# Sequence Changes and Predicted Binding in an Antibody Fv Against a Bacterial HTH iclR-Type Domain Protein

The target was an HTH iclR-type domain-containing protein from Bacteria, and the binder was an antibody Fv, with each chain numbered sequentially from its first residue.

Target sequence: MSGAAVARVLNSLQEEGGLMGTDIAALTDVSKTTVHRWLTGKAAPQPKSELIISDLNYVVQKLRDYYKPENIRLWLHSRHPQLNGERAIDLIHENRTDEVLTIIARLDADAFV

Starting Fv, the first template: VH: EVKLVESGGGLVKPGGSLKLSCAASGFTIKNKPLSWVRQTPEKRLEWVATIFGPESEIYSLDSVKGRFTFFRDNARNTLYLQMSSLRSEDTAMYFCSRRDLETQSSYWGQGTLVTVSS VL: DVLMTQTPLSLPVGLGDQASISCRSSQSVVDSDGTTYLEWYLQKPGQSPKLLIYKVSNRASGVPDRFSGSGSGTDFTLKISRVEAEDLGVYYCFQKKHVPPTFGGGTKLEIK

Predicted starting complex, target first:
């Protein structure tokens, strides 16, 4: 993924997912300054961080059908009984995004009618 | 207050076309799933379509694919249903609906009547 | 397509009586995590359908506690413990586990 492509994804995460640079920094285990450099295209994330950002973006894109940005951020940081009381953001950090996507698929089913 | 208002129904001959509107107020339709449900003269309810997201993933009955198209006008906060090649079986009251997953609230309009008769 | 069969088609009851409406699906409407996507709607005369019950047994906002839903798998029941005149109309069950989501044929509740 190019530096320009990463910057576009990070901007989308802030605008559409309500995420702050500090949220992204915590998720990827880097400094806020490092996230700023990604946002401005002055650096690219390592492959580990890039996977986490990509997974987060995919989750945010699915949630935007249902929630405003501030509520997407809240949803990601909330504990979910369907995730055994864990936070979605923590599962994404732990490379368990498939578990998050499973409960999001239920939102799609709920959205019919 | 969330409100949905359907319009554009009328009498049309088989093979004809109509454009239905679902005007929303009290929420922004952008990125929000919306559904069309129709009720036949026999009072049977039939789901027609659900339209997801701004890039519109659309689920619809096989019987309406190729004849019904769906699109949003975010500036007017309105969902449109363009019907073509209408059949007598399409005669129904057409409702649009929204399910708010944050509250589990269900909102339906009052419907617009489509009559397809030779 | 999942067929939803409601019985009875018409249910005349006296005010204050209990009413019971059955809905059976041709396939399970239970998701792999145990969530059951079965709903009940009421359409009063001259109105659009209104959600009564979602996920088998959860009452929608403003629905009186005399309405209760139960069931599992393919067999579901709506009960009204004390029928009031405002309960008249047609009741529909609805599944949305499978696409296309499908309604039952309706049960008309009538006061004798």
């Amino acid at each position: 993924m190019s530096g320009a492509a990463v910057a576009r994804v990070l901007n989308s995460l802030q605008e559409e997912g309500g995420l702050m640079g500090t949220d992204i920094a915590a998720l990827t285990d880097v400094s806020k300054t490092t996230v700023h450099r990604w946002l401005t295209g002055k650096a690219a994330p390592q492959p580990k961080s890039e996977l986490i950002i990509s997974d987060l973006n995919y989750v945010v894109q699915k949630l935007r059908d249902y929630y405003k940005p501030e509520n997407i951020r809240l949803w990601l940081h909330s504990r979910h009984p369907q995730l055994n009381g864990e936070r979605a953001i923590d599962l994404i950090h732990e490379n368990r995004t498939d578990e998050v996507l499973t409960i999001i698929a239920r939102l799609d089913a709920d959205a019919f009618v | 207050e969330v409100k949905l208002v359907e319009s554009g129904g009328g009498l049309v001959k088989p093979g004809g076309s109509l454009k239905l509107s679902c005007a929303a107020s009290g929420f922004t339709i952008k990125n929000k799933p919306l559904s069309w449900v129709r009720q036949t003269p026999e009072k049977r309810l039939e789901w027609v379509a659900t339209i997801f997201g701004p890039e519109s993933e659309i689920y619809s009955l096989d019987s309406v694919k190729g004849r019904f198209t769906f699109f949003r006008d975010n500036a007017r906060n309105t969902l449109y249903l363009q019907m073509s090649s209408l059949r007598s079986e399409d005669t129904a009251m057409y409702f649009c609906s929204r399910r708010d997953l944050e509250t589990q609230s269900s909102y339906w309009g009052q419907g617009t009547l489509v009559t397809v008769s030779s | 397509d999942v067929l939803m069969t409601q019985t009875p088609l018409s249910l005349p009851v006296g005010l204050g009586d209990q009413a019971s409406i059955s809905c059976r699906s041709s396939q399970s409407v239970v998701d792999s995590d145990g969530t059951t996507y079965l709903e009940w709607y009421l359409q009063k005369p001259g109105q659009s359908p209104k959600l009564l019950i979602y996920k088998v047994s959860n009452r929608a906002s403003g629905v009186p506690d005399r309405f209760s839903g139960s069931g599992s798998g393919t067999d579901f029941t709506l009960k009204i413990s004390r029928v009031e005149a405002e309960d008249l109309g047609v009741y529909y069950c609805f599944q949305k586990k499978h696409v296309p989501p499908t309604f039952g044929g309706g049960t008309k509740l009538e006061i004798k």

All structures, and all gains and losses in binding, were computed; none was measured.

## 1. Heavy-chain N31Y

Predicted affinity for the heavy-chain N31Y variant went up, and the swap was carried into the template. Position 31 lies in CDR-H1, where Asn31 had packed against target Arg64. Tyr31 kept that contact and added a hydrogen bond to target Glu16. Nearby, heavy-chain Glu55 gained packing on Gln61, while heavy-chain Glu102 lost its contacts with Tyr67 and Asn71. The larger aromatic side chain probably offered the target more surface than asparagine had.

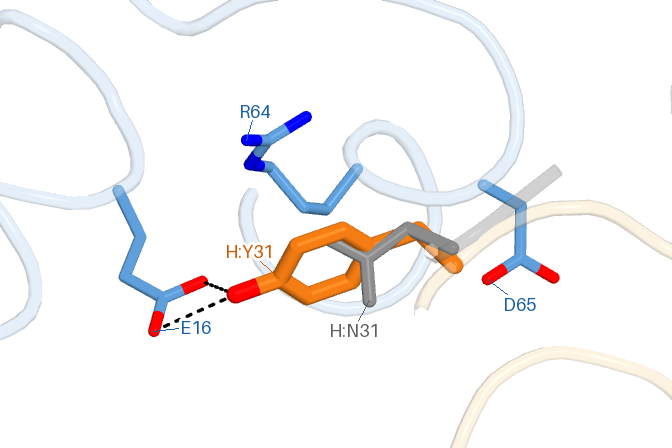
Close-up of heavy-chain N31Y with target residues Glu16, Arg64 and Asp65; the old side chain is gray, the new one orange and the target residues blue. Only one of the repeated predictions is pictured each time, with dashes for its possible hydrogen bonds; only those that persist from model to model count as bonds in the text.

## 2. Light-chain Y37W

After light-chain Y37W, the binder was predicted to hold on to the target about as tightly as the template did, so Tyr37 was kept. This CDR-L1 residue had packed on target Ala109. Trp37 covered more, reaching Arg106, Ala109 and Asp110, but light-chain Lys55 lost its salt bridge with Asp110. The wider aromatic contact may have been offset by the loss of that charge pair.

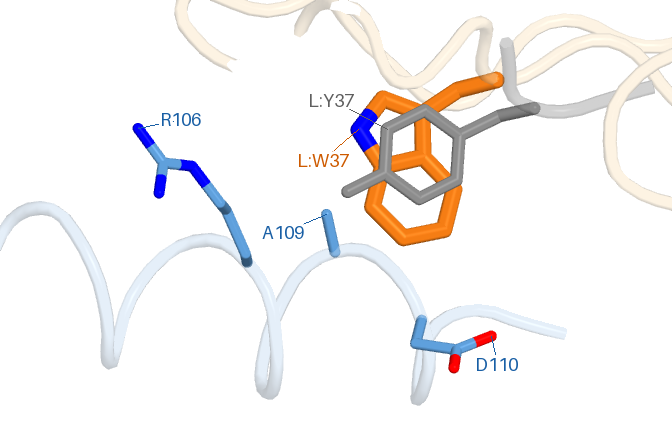
Close-up of light-chain Y37W with target residues Arg106, Ala109 and Asp110.

## 3. Heavy-chain K32G

The predicted effect of heavy-chain K32G on binding was detrimental, and the template stayed as it was. Lys32, in CDR-H1, had come near target Asp65 and Tyr66 without a firm contact. Gly32 formed a backbone-to-backbone hydrogen bond with Asp65, yet its neighbors shifted: Tyr31 left Glu16 and Arg64 for Tyr67 and Lys68, and Pro33 lost Asp65. Glycine's flexibility may have carried a cost here, although the contacts alone do not settle the matter.

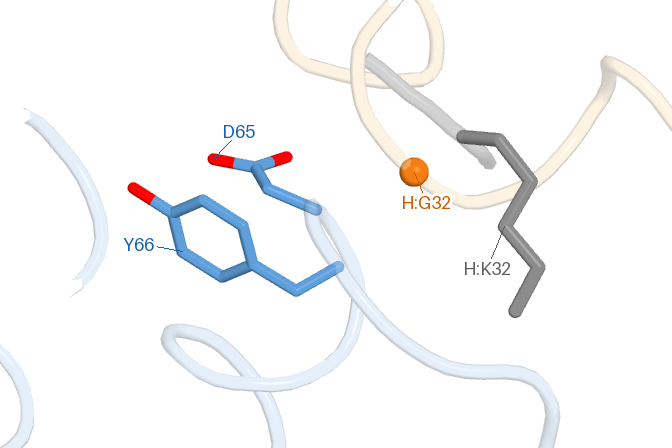
Close-up of heavy-chain K32G, with the old binder laid onto the new pose, and target residues Asp65 and Tyr66.

## 4. Heavy-chain Y59F

Heavy-chain Y59F was predicted to be unfavorable for binding, and Tyr59 was retained. Both residues, in CDR-H2, packed on target Phe112, so the ring contact survived. What disappeared lay elsewhere: heavy-chain Arg99 no longer packed on Val113, nor light-chain Tyr37 on Ala109. The swap removed only a hydroxyl, which suggests that some polarity was useful at this position, even though the template's pose showed no hydrogen bond from it.

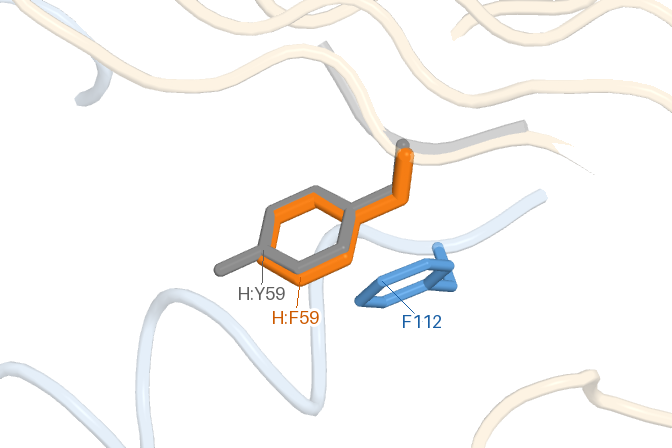
Close-up of heavy-chain Y59F with target residue Phe112.

## 5. Heavy-chain G53L

The computed call for heavy-chain G53L was that binding went down, by a wide margin, and the swap was dropped. Gly53, in CDR-H2, had used its backbone to hydrogen-bond with target Asp65. Leu53 merely came near that residue. Tyr31 also lost its hydrogen bond to Glu16, and Glu55 its packing on Gln61. The likeliest reason is bulk: a leucine side chain probably had no room where the backbone had approached the target closely.

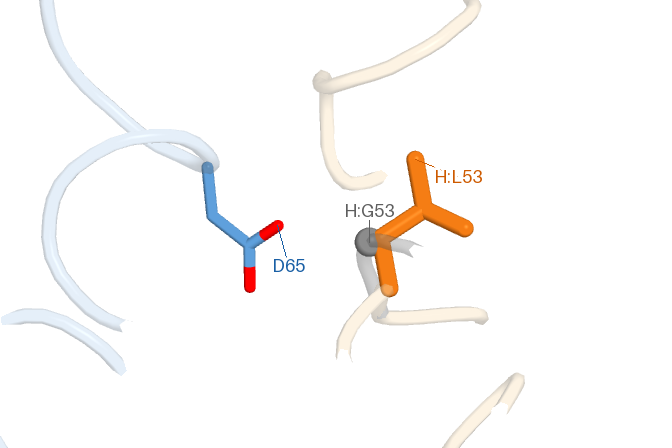
Close-up of heavy-chain G53L with target residue Asp65.

## 6. Heavy-chain Y31E + R99V + light-chain K96Y

Of the two, the template and the heavy-chain Y31E + R99V + light-chain K96Y variant, the better predicted binder was the template, by a large margin. It therefore remained in place. In it, Tyr31 bonded to target Glu16 and packed on Arg64, while the side chain of Arg99, in CDR-H3, bonded to the backbone of Val113. Light-chain Lys96, in CDR-L3, formed a salt bridge with Asp110 and hydrogen bonds to the backbone of Asp110 and Phe112. The variant's modelled placement was too uncertain for its contacts to be read. Losing the positive charge opposite Asp110 may have contributed, but the three swaps cannot be separated.

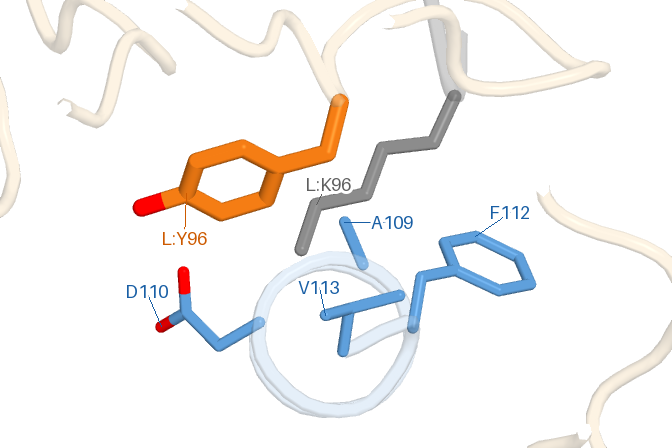
Close-up of light-chain K96Y with target residues Ala109, Asp110, Phe112 and Val113.

## 7. Heavy-chain L101F

Predicted affinity for the heavy-chain L101F variant stayed the same, and Leu101 was kept. In CDR-H3, Leu101 had packed on target Tyr66, Leu107 and Asp110. Phe101 held Tyr66 and Leu107 but exchanged Asp110 for Tyr67, while heavy-chain Trp47 gained contact with Val113. One hydrophobic side chain had replaced another, which probably explains the small effect.

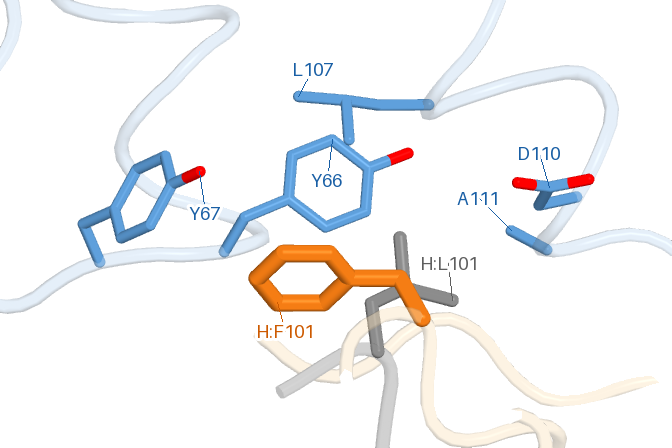
Close-up of heavy-chain L101F with target residues Tyr66, Tyr67, Leu107, Asp110 and Ala111.

## 8. Heavy-chain E57R

After heavy-chain E57R, the binder was predicted to hold on to the target more tightly than the template did, and Arg57 joined Tyr31 in the new template. Glu57, in CDR-H2, had formed a salt bridge with target Lys62. Arg57 instead paired with two acidic residues, Asp65 and Asp108, and hydrogen-bonded to Tyr66. Tyr31 moved from Glu16 and Arg64 to Tyr67, Lys68 and Pro69, and Pro33 lost Asp65. A positive charge probably suited this acidic patch better than a negative one.

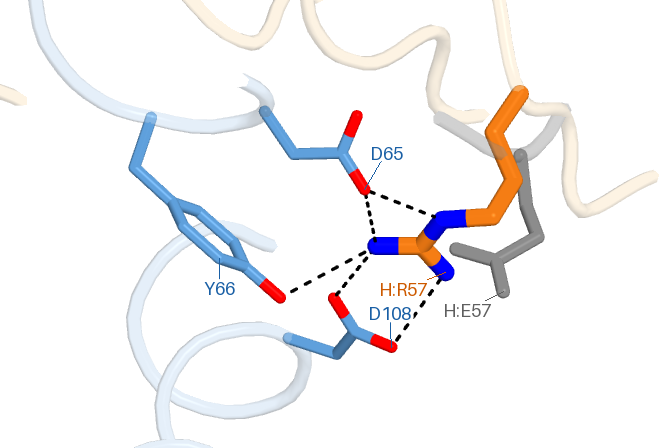
Close-up of heavy-chain E57R, with the old binder laid onto the new pose, and target residues Asp65, Tyr66 and Asp108.

## 9. Heavy-chain Y31R + P54L + Y59R

The predicted effect of heavy-chain Y31R + P54L + Y59R on binding was strongly detrimental, and none of the three was carried forward. Tyr31 had packed on target Tyr67, Lys68 and Pro69; Arg31 made no firm contact. Pro54, in CDR-H2, had packed on Arg64, whereas Leu54 offered a backbone hydrogen bond to Asp65. Tyr59, which in this template bonded to Asp108 and packed on Asp108 and Phe112, gave way to an arginine that only approached Phe112. Arg57 also lost its bond to Tyr66 and came close to the like-charged Lys62. Losing two aromatic rings may have mattered most, but the trial does not isolate any one swap.

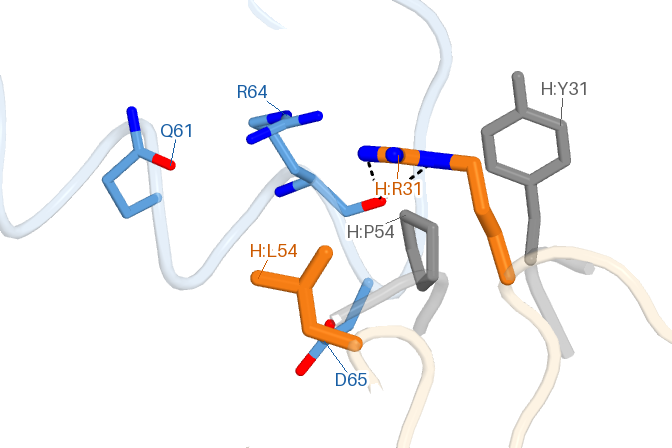
Close-up of heavy-chain Y31R and P54L, with the old binder laid onto the new pose, and target residues Gln61, Arg64 and Asp65.

## 10. Light-chain D31L

Light-chain D31L was predicted to be unfavorable for binding, so Asp31 stayed. In CDR-L1, Asp31 had formed a salt bridge with target Arg106; Leu31 came near the arginine but made no firm contact. Light-chain Tyr37 gained a hydrogen bond and packing with Asp110, whereas heavy-chain Tyr31 lost Pro69, Pro54 lost Arg64 and Arg57 lost its bond to Tyr66. An uncharged side chain could not replace the charge pair, which probably accounts for the decline.

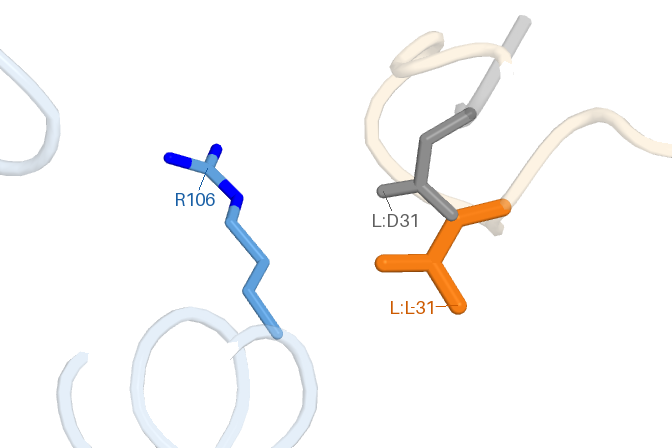
Close-up of light-chain D31L with target residue Arg106.

## 11. Heavy-chain K32D + S106A + light-chain K97L

The computed call for heavy-chain K32D + S106A + light-chain K97L was that binding went up, and all three swaps entered the template. Their contacts give little reason for it. Lys32 had only approached target Tyr66 and Asn71, and Asp32 only approached Tyr66. Position 106, in CDR-H3, and light-chain position 97, in CDR-L3, had no steady target contact before or after. Heavy-chain Glu102 even lost its packing on Tyr67. The gain therefore belongs to the set, without a clear structural explanation.

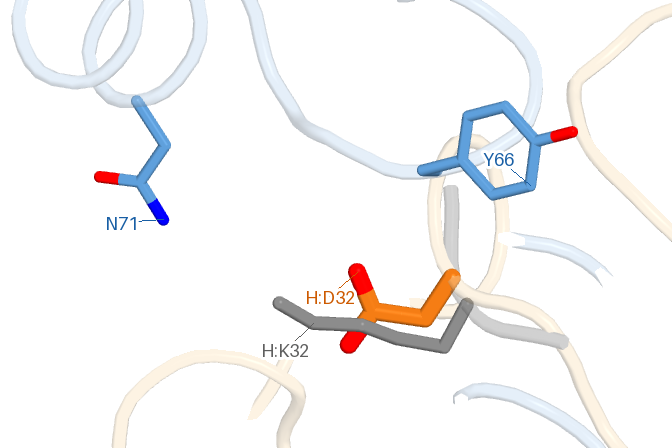
Close-up of heavy-chain K32D with target residues Tyr66 and Asn71.

## 12. Heavy-chain Y31F

Of the two, the template and the heavy-chain Y31F variant, neither was the better predicted binder, and Tyr31 was kept. Both side chains packed on target Tyr67, Lys68 and Pro69. Glu102 gained a hydrogen bond to Tyr67 without a visible benefit. The ring, rather than the hydroxyl, probably did most of the work at this position in this template.

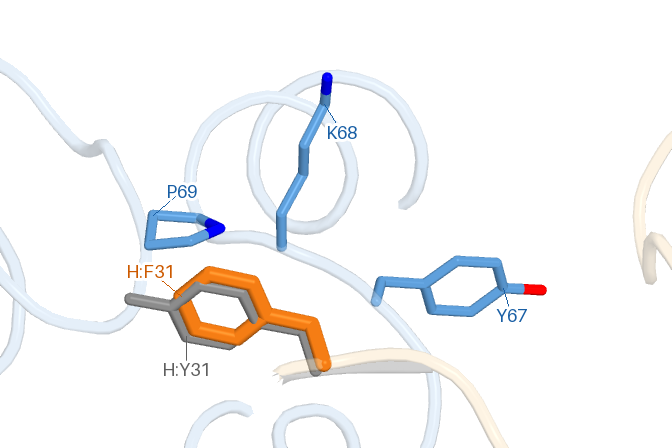
Close-up of heavy-chain Y31F with target residues Tyr67, Lys68 and Pro69.

## 13. Heavy-chain E55S

Predicted affinity for the heavy-chain E55S variant went down, and Glu55 was retained. This CDR-H2 residue had formed a salt bridge with target Arg64. Ser55 turned to Asp65 instead, with hydrogen bonds that included one from its backbone. Around it, Pro33 lost Tyr66, Phe52 lost Phe112 and Gly53 lost its backbone pairing with Asp65. The new hydrogen bonds probably did not make up for the lost charge pair and these neighboring contacts.

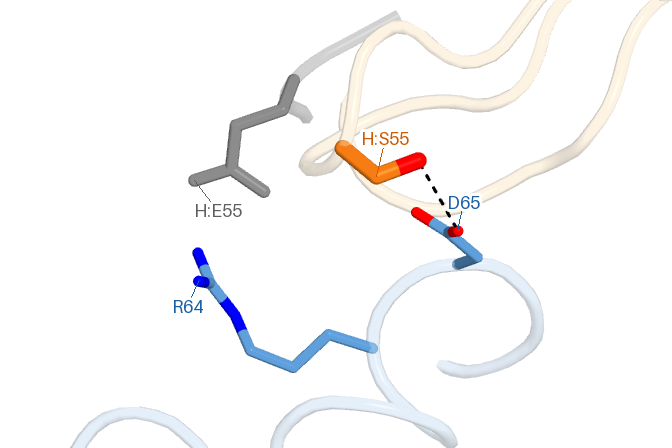
Close-up of heavy-chain E55S with target residues Arg64 and Asp65.

## 14. Heavy-chain A106S

After heavy-chain A106S, the binder was predicted to hold on to the target about as tightly as the template did, and Ala106 remained. Ser106 came near target Val113 without a firm contact, while light-chain Tyr41 gained a hydrogen bond to the backbone of Val113. With so little contact at position 106, a small polar side chain and a small nonpolar one were probably interchangeable. This also suggests that S106A had added little to the gain made by the set in trial 11.

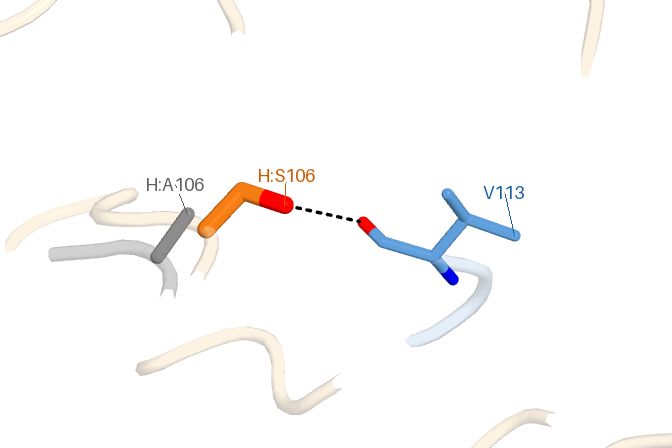
Close-up of heavy-chain A106S with target residue Val113.

## 15. Heavy-chain P54A + E55S + I58T

The predicted effect of heavy-chain P54A + E55S + I58T on binding was neutral, and the template did not change. Ala54 kept the packing on target Arg64 and added backbone hydrogen bonds to Arg64 and Asp65. Ser55 gave up the salt bridge with Arg64 for hydrogen bonds to Asp65, and position 58 had no steady contact either way. Light-chain Ser32 gained a bond to Arg106, while Phe52 lost Phe112. E55S alone had been predicted to weaken binding, so its companions may have compensated, though which one did so is unknown.

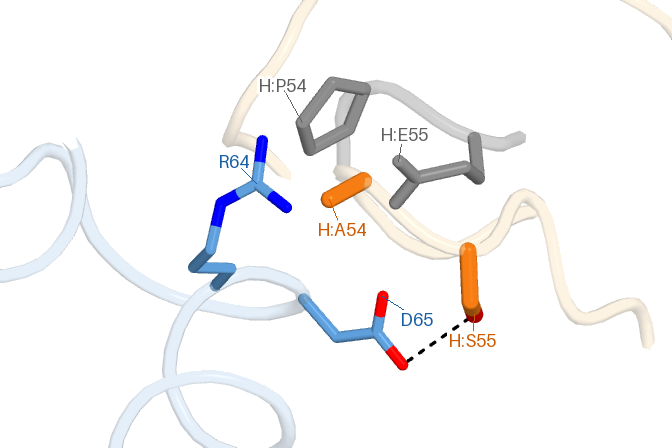
Close-up of heavy-chain P54A and E55S with target residues Arg64 and Asp65.

## 16. Heavy-chain S35T

Heavy-chain S35T was predicted to be neutral for binding, and Ser35 was kept. In CDR-H1, both side chains hydrogen-bonded to the backbone of target Val113 and packed on that residue. Glu102 gained a bond to Tyr67, and light-chain Tyr41 packed on Val113. Serine and threonine share a hydroxyl, which probably explains why the extra methyl group changed so little.

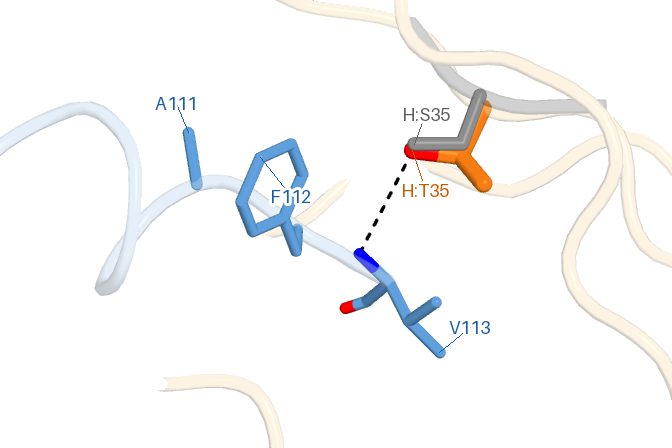
Close-up of heavy-chain S35T with target residues Ala111, Phe112 and Val113.

## 17. Heavy-chain F52D

The computed call for heavy-chain F52D was that binding went down, by a large margin, and Phe52 was retained. This CDR-H2 residue had packed on target Asp65, Tyr66, Asp108, Ala111 and Phe112. The variant's modelled placement was too uncertain to show what Asp52 touched. Replacing a broad hydrophobic ring with a negative charge near two aspartates was probably a poor match.

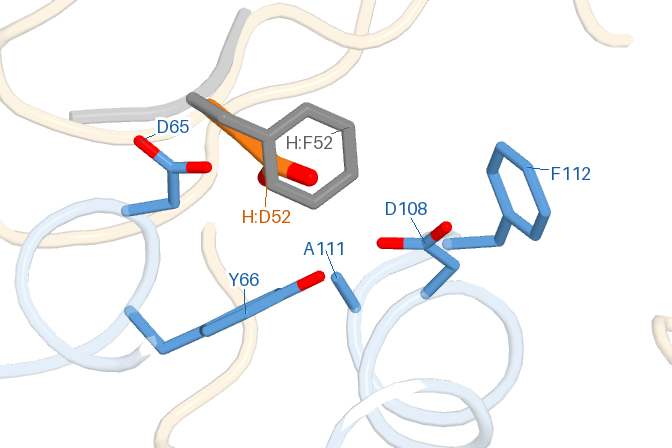
Close-up of heavy-chain F52D with target residues Asp65, Tyr66, Asp108, Ala111 and Phe112.

## The best design and what this target wants

The best predicted design was the template established in trial 11. It carried heavy-chain N31Y, K32D, E57R and S106A with light-chain K97L, and was predicted to bind far better than the starting Fv.

Final Fv sequence: VH: EVKLVESGGGLVKPGGSLKLSCAASGFTIKYDPLSWVRQTPEKRLEWVATIFGPESRIYSLDSVKGRFTFFRDNARNTLYLQMSSLRSEDTAMYFCSRRDLETQSAYWGQGTLVTVSS VL: DVLMTQTPLSLPVGLGDQASISCRSSQSVVDSDGTTYLEWYLQKPGQSPKLLIYKVSNRASGVPDRFSGSGSGTDFTLKISRVEAEDLGVYYCFQKLHVPPTFGGGTKLEIK

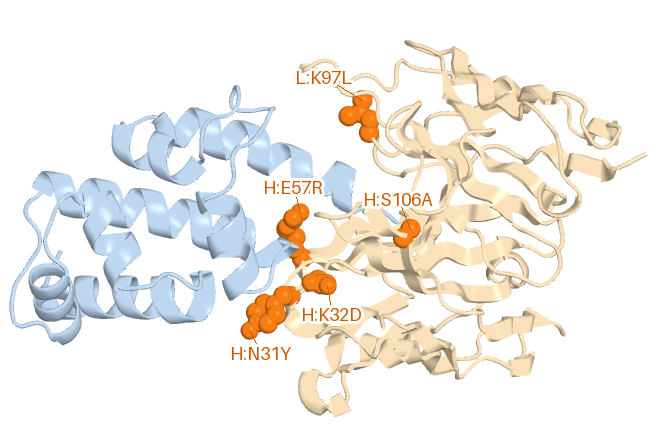
The whole final complex, with the target pale blue, the binder pale orange and the side chains that differ from the start shown as orange spheres.

The predictions favor a binder that joins aromatic packing to well-placed charges. Heavy-chain position 52 appears to need a large hydrophobic ring, and position 31 an aromatic one, either tyrosine or phenylalanine. Tyrosine was favored over phenylalanine at position 59. Position 53 is best left as glycine, since leucine was predicted to be very costly.

The charges should oppose those of the target. Arginine at heavy-chain position 57 suits Asp65 and Asp108, and aspartate at light-chain position 31 suits Arg106. Glutamate at heavy-chain position 55 pairs with Arg64; serine was unfavorable there alone but tolerated alongside P54A and I58T. Light-chain Lys96 faces Asp110 and seems worth keeping, although it was tested only within a damaging set.

Some positions allow more freedom: heavy-chain 35 accepted serine or threonine, 101 leucine or phenylalanine and 106 alanine or serine, while light-chain 37 accepted tyrosine or tryptophan. At heavy-chain position 32, glycine is best avoided; aspartate is promising, but its share of the joint gain remains unknown.